# Redesigning a minibinder for a LytTr domain

Target, a LytTr DNA-binding domain-containing protein from Arcicella aurantiaca: MIQGDINYSLIYLKGGRKTLVPRTLKLFESLLENYNFLRTHRGFIINCDHLLRIDRLHEEAFLTNNLQASISRRRRAEVSKRLQLIA

Starting binder, 91 residues: MKELTIENIKEFYKKQKENDKKGLEFIQLVAAAYGGNENIPADEEIEKLKDFLEENGGFEVEDISNEEFKKFIEEAADELFKILVEEYEMI

A model of the two together, with the target as the first chain:
Amino acid sequence: MIQGDINYSLIYLKGGRKTLVPRTLKLFESLLENYNFLRTHRGFIINCDHLLRIDRLHEEAFLTNNLQASISRRRRAEVSKRLQLIA
Amino acid sequence: MKELTIENIKEFYKKQKENDKKGLEFIQLVAAAYGGNENIPADEEIEKLKDFLEENGGFEVEDISNEEFKKFIEEAADELFKILVEEYEMI
């Protein structure tokens, strides 16, 4: 999971580790275009390999290691489709 | 002294990531130098990355201009971010 702020991206790694990069999510969305990552919200990119479920209202994605990412209304259908294709 | 090539930089990063602190520090410095940021001057970030490579990898960076070094990092960054994505196991 990558969580974005105005000028920084927070990259979540295994073992509860994280690194802060002074670049926006736009950079990482471009770099990860050919990988199994999905932008769910203006503030989140998720690793679909770590996606466990979405909530009933399709507003949050739950990942491994107790991580959560918001899902924007415009991206709900795409996120749900990607979850079905992982099976 | 190591020559600054994409192959040597990839090998260096893979070795640094065996030490999580050094590997994360390196990739953060690479990302900061990658494309310039209005909040952080690109030249300052380039000098920090050069210092890291010299201190931790013994790379020959003194004779390379910041312009040439930035061009090299722009070429290498995709490979290094791929290693971050694929081998650090982003969750």

The binder's second helix lay against a target strand, where binder D20 formed a salt bridge with R17. Its fourth helix touched target L13 and L32, and its tail, E89 to I91, made backbone hydrogen bonds beside hydrophobic target residues such as I11, L13 and F37.

All structures here were modeled, and every effect on binding is a prediction. Each round began from the best design so far, and substitutions always refer to the binder.

## Round 1: L to V at position 84, Y to I at position 88

L84 grazed target I11 and L13, while Y88 packed against target L13. Predicted binding was weaker with the pair. No reliable pose emerged, but the smaller side chains may have covered that hydrophobic strand less well.

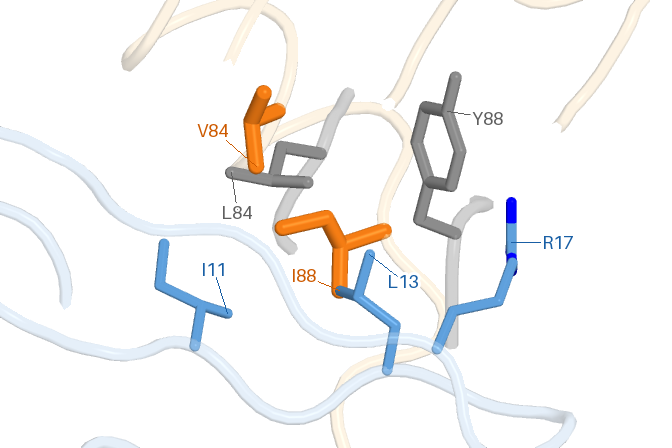
Positions 84 and 88 near target I11, L13 and R17, with old side chains gray, new ones orange and target residues blue. Dashes in these pictures mark polar contacts in a single prediction; the description keeps to bonds found in a majority of the models.

## Round 2: Q to F at position 28, Y to F at position 34

Q28 hydrogen-bonded to the backbone of target L20, and Y34 brushed target R23. Computed binding went down. The complex could not be modeled confidently, though phenylalanine cannot make glutamine's hydrogen bond.

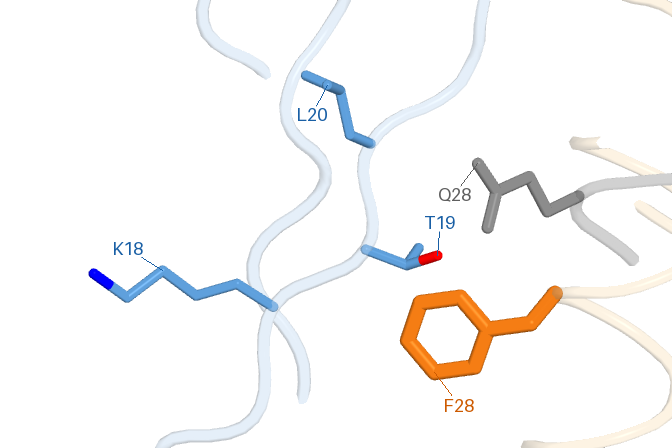
Q to F at position 28, near target K18, T19 and L20.

## Round 3: A to Y at position 31, M to S at position 90

A31 lightly touched target V21, while M90 nestled among target I2, I11, L13 and F37. The predicted effect was negative. Placement became uncertain, perhaps because small, polar serine could not fill that hydrophobic site.

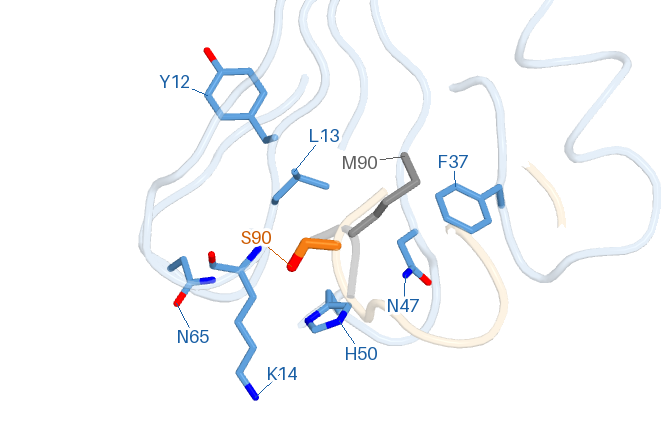
M to S at position 90, near target L13, F37 and N47.

## Round 4: Q to I at position 28, K to I at position 82

Q28 had its hydrogen bond to target L20, whereas K82 had no steady partner. These substitutions were expected to reduce affinity, and gave no dependable pose. As in round 2, losing the polar side chain at 28 may have contributed.

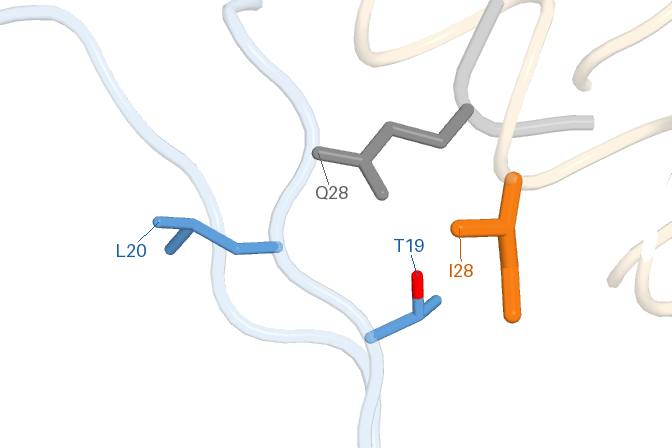
Q to I at position 28, near target T19 and L20.

## Round 5: L to M at position 24, F to Y at position 81, K to W at position 82

L24 rested on target T19, while F81 and K82 lacked lasting contacts. The variant was predicted to bind more weakly. Without a trustworthy pose, the cause stayed unclear.

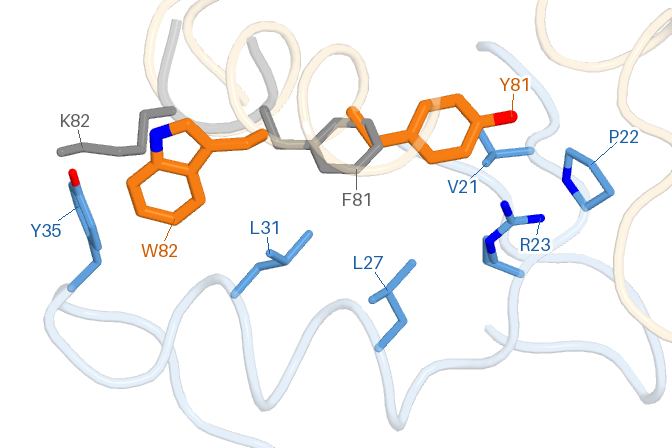
F to Y at position 81 and K to W at position 82, near target L27, L31 and Y35.

## Round 6: G to P at position 36, V to G at position 85, I to M at position 91

G36 had no regular partner, and V85 touched target L32. I91 packed among target Y12, L13, K14, H50, N65 and L67. Computed binding fell, and the pose was unresolved. Glycine could have loosened the helix, proline strained the loop, or methionine fitted poorly.

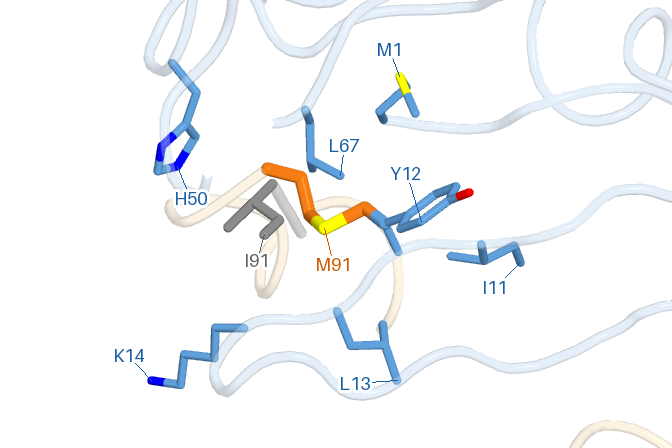
I to M at position 91, near target Y12, H50 and L67.

## Round 7: N to D at position 39, M to Q at position 90

N39 skimmed target N7, and M90 filled its hydrophobic site. Predicted binding weakened, with no convincing pose. Glutamine is close to methionine in size, so its polarity was a plausible cost.

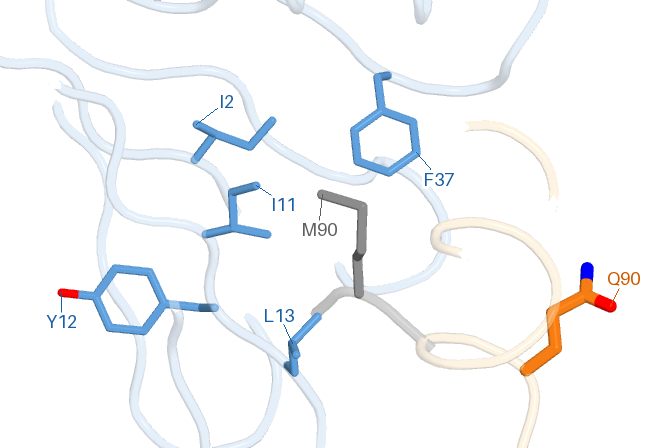
M to Q at position 90, overlaid on the earlier pose near target I2, I11 and F37.

## Round 8: F to W at position 81, I to P at position 91

F81 made no steady contact, while I91 paired its backbone with target M1 and Y12. The predicted effect was negative, and the binder's placement doubtful. Proline lacks a backbone NH, which may have disrupted that pairing.

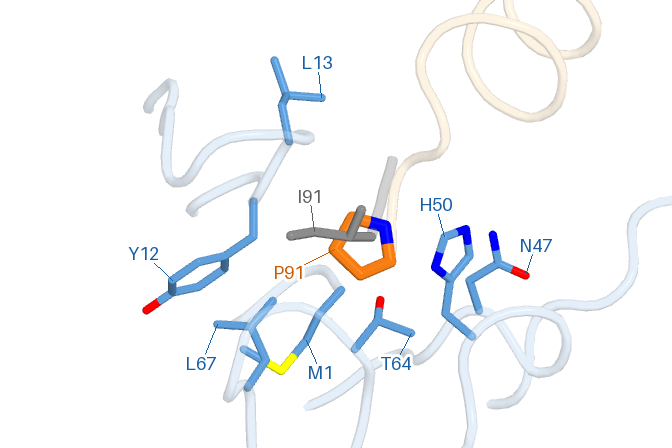
I to P at position 91, near target M1, Y12 and H50.

## Round 9: D to E at position 20, K to S at position 82

D20 formed the salt bridge with target R17, and K82 had no stable partner. This pair was expected to enhance affinity and was carried forward.

E20 kept the bridge, S82 hydrogen-bonded to target Y35, and binder F81 now reached target F28. Binder V85 and Y88 lost their packing on target L32 and L13. The new contacts may have outweighed those losses, though neither substitution was tested alone.

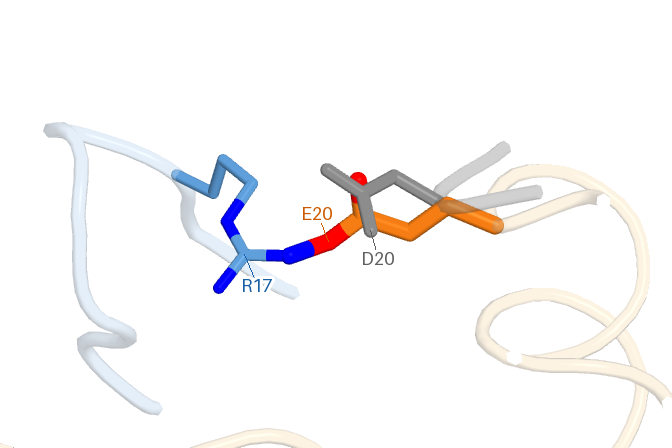
D to E at position 20, beside target R17.

## Round 10: N to D at position 37, K to A at position 48, S to K at position 82

N37 lay against target L27, K48 had no steady contact, and S82 hydrogen-bonded to target Y35. Computed binding dropped. K82 still touched Y35, without the hydrogen bond, and A48 found no partner. D37 lost target L27, possibly because a charge suited that hydrophobic neighbor poorly.

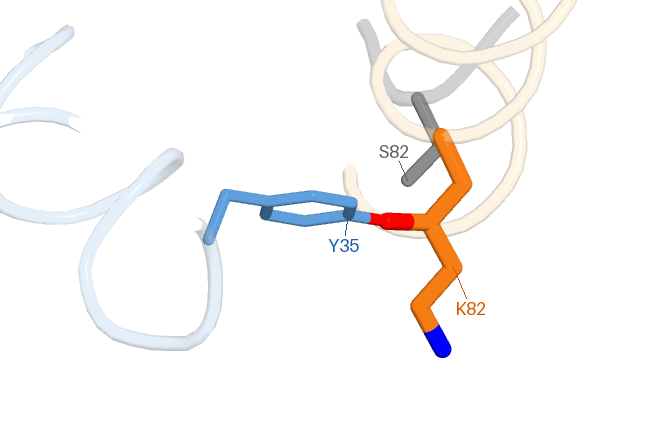
S to K at position 82, beside target Y35.

## Round 11: A to F at position 31, A to K at position 42, F to I at position 81

A31 touched target V21 and hydrogen-bonded through its backbone to target R23. A42 had no steady partner, and F81 packed on target F28 and L31. Predicted binding was stronger, so all three substitutions stayed.

F31 lost that hydrogen bond but spanned target V21, F28 and L31, while I81 moved to target L32. K42 made no lasting contact. Together, the ring and the branched side chain probably covered the target's hydrophobic helix better.

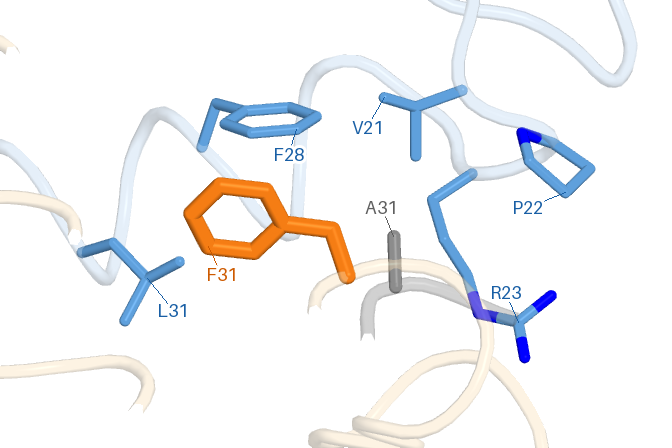
A to F at position 31, near target V21, F28 and L31.

## Round 12: L to V at position 24, D to W at position 78, S to L at position 82

L24 packed on target T19, while D78 and S82 only brushed target L31 and Y35, respectively. The variant was predicted to bind far more weakly. V24 retained T19, and W78 and L82 packed against their partners, but binder M90 lost target L13. Added bulk may have unsettled the tail, though the contacts did not clearly explain so large a drop.

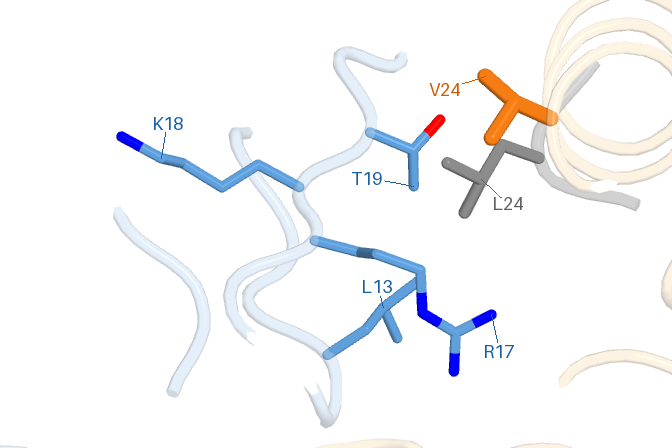
L to V at position 24, near target R17 and T19.

## Round 13: V to A at position 85, I to K at position 91

V85 now rested on target Y35 and F37, and I91 still sat by target Y12, L13 and L67. Computed binding fell sharply, leaving no credible pose. Alanine would offer less packing, and lysine would bring a charge into a partly hydrophobic site.

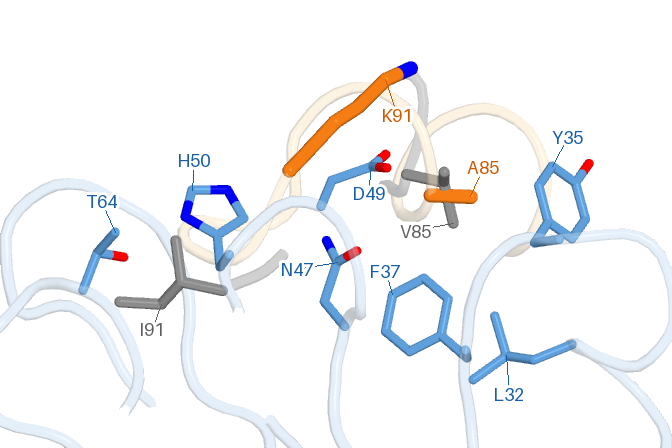
V to A at position 85 and I to K at position 91, overlaid on the earlier pose near target Y35, F37 and H50.

## Round 14: Y to F at position 13, S to K at position 82

Y13 had no steady target contact, and S82 only grazed target Y35. Predicted binding was much stronger, and this became the best design so far.

Neither new side chain gained a contact. Elsewhere, binder I81 picked up target L31 and binder Y88 regained target L13, while contacts with target V21 and R23 were lost. The effect may have been indirect, through the binder's own packing. Lysine at 82 had also appeared in round 10, with the opposite outcome in different company.

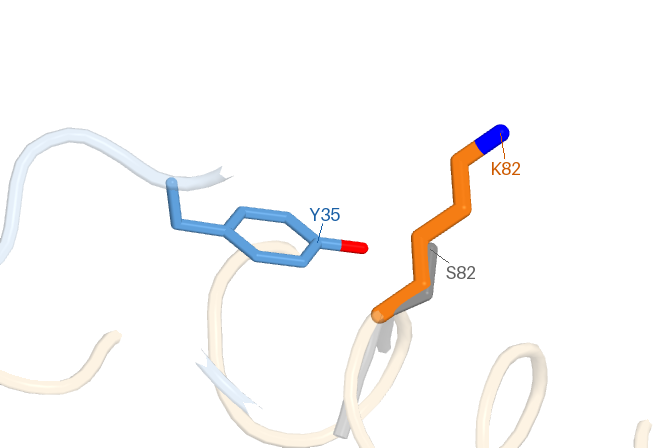
S to K at position 82, next to target Y35.

## Round 15: E to W at position 20, Y to W at position 34

E20 made the salt bridge to target R17, and Y34 packed on target L27 and L31. These substitutions were expected to reduce affinity. W20 still touched R17 but could not pair with its charge. W34 kept L27 and gained a backbone hydrogen bond to target R23, but lost L31. Binder L24 and I27 also lost contacts with target T19, suggesting a less well seated helix.

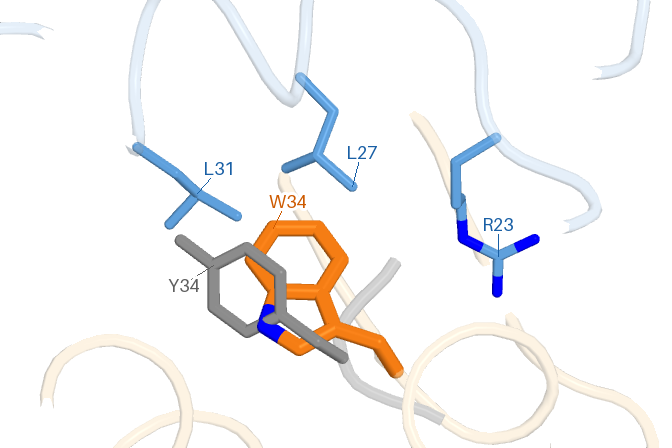
Y to W at position 34, near target R23, L27 and L31.

## Round 16: E to D at position 20, I to L at position 81, M to I at position 90

E20 paired with target R17, I81 touched target L31 and L32, and M90 occupied its hydrophobic site. The predicted effect was strongly negative.

The pose shifted, with L81 moving to target V21, R23 and F28, although I90 kept methionine's partners. D20 hardly reached R17. Aspartate had made that bridge in the starting design, so the shift, more than its length alone, was the likely cause.

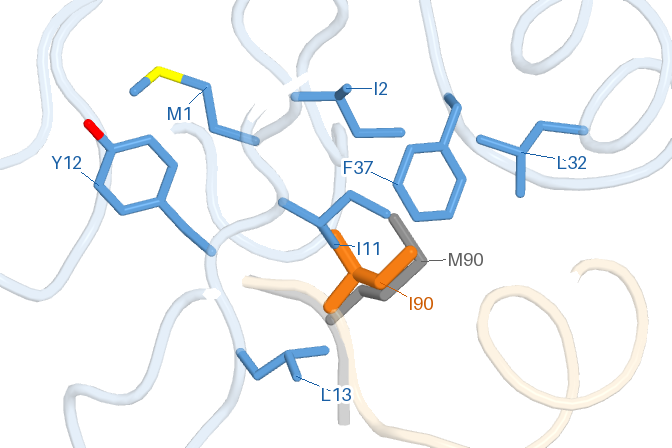
M to I at position 90, among target I2, I11, L13 and F37.

## Round 17: L to I at position 24, Y to F at position 34

L24 held target T19 through packing and a backbone hydrogen bond, while Y34 covered target L27 and L31. Computed binding went down steeply. I24 switched to target L13, F34 merely brushed target P22 and R23, and binder E45 lost its salt bridge to R23. Isoleucine's earlier branching or the missing tyrosine hydroxyl may have displaced the helix.

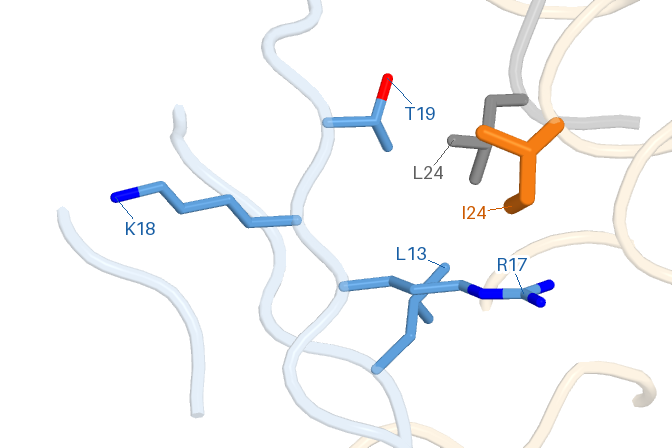
L to I at position 24, near target L13 and T19.

## Round 18: F to L at position 31, G to R at position 36

F31 packed on target F28 and L31, and G36 skimmed target L27. Predicted binding was far weaker. The new leucine reached target V21, R23 and F28 but not target L31, which binder Y34 also lost. R36 found no steady partner, and contacts with target T19 loosened. A smaller side chain at 31 or a less flexible loop could have been responsible.

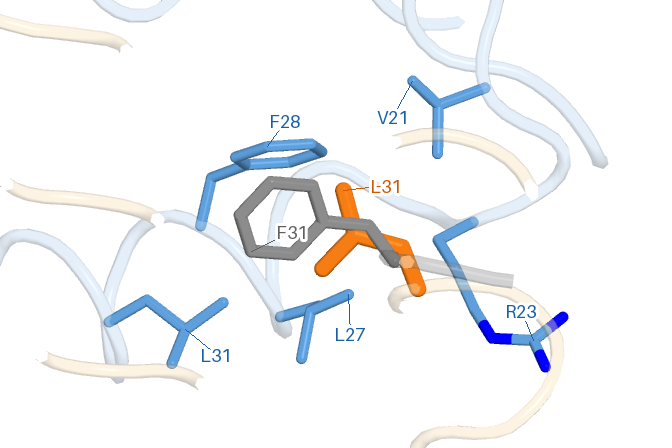
F to L at position 31, near target V21, F28 and L31.

## The final design

The round 14 design was the best overall, predicted to bind much more tightly than the start, with a confidently modeled interface. It differed by F13, E20, F31, K42 and I81, position 82 having returned to lysine.

Final sequence: MKELTIENIKEFFKKQKENEKKGLEFIQLVFAAYGGNENIPKDEEIEKLKDFLEENGGFEVEDISNEEFKKFIEEAADELIKILVEEYEMI

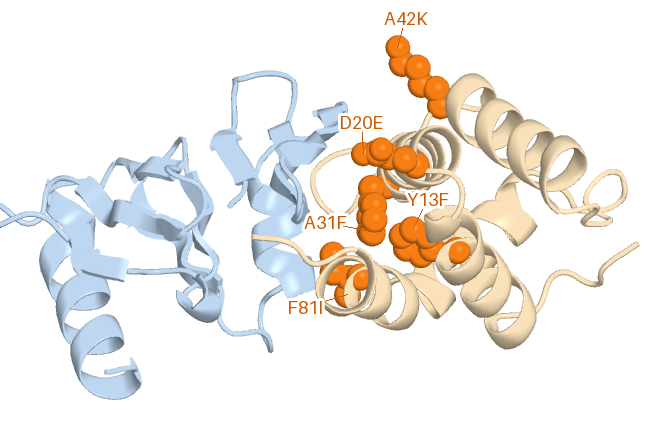
The final complex, with the target pale blue, the binder pale orange and changed side chains as orange spheres.

## What this target wants

The predictions favored a hydrophobic tail with its backbone free to pair: binder M90 against target I2, I11, L13 and F37, and binder I91 beside target Y12 and L67. Nearby, binder V85 covered target Y35 and F37, and binder Y88 covered target L13.

On the target's hydrophobic helix, they favored aromatic binder residues F31 and Y34 together with branched I81, covering target L27, F28, L31 and L32. Binder L24 and polar Q28 held target T19. Acidic binder residues E20, E45 and E89 paired with target R17, R23 and K14, respectively.

Since substitutions always came in groups, the warnings are tentative. The predictions disfavored designs with polar residues at binder position 90, replacements for I91, smaller residues at 85, nonpolar residues at 28, or no acid at 20. Even conservative swaps at 24 and 34 came with weaker predicted binding.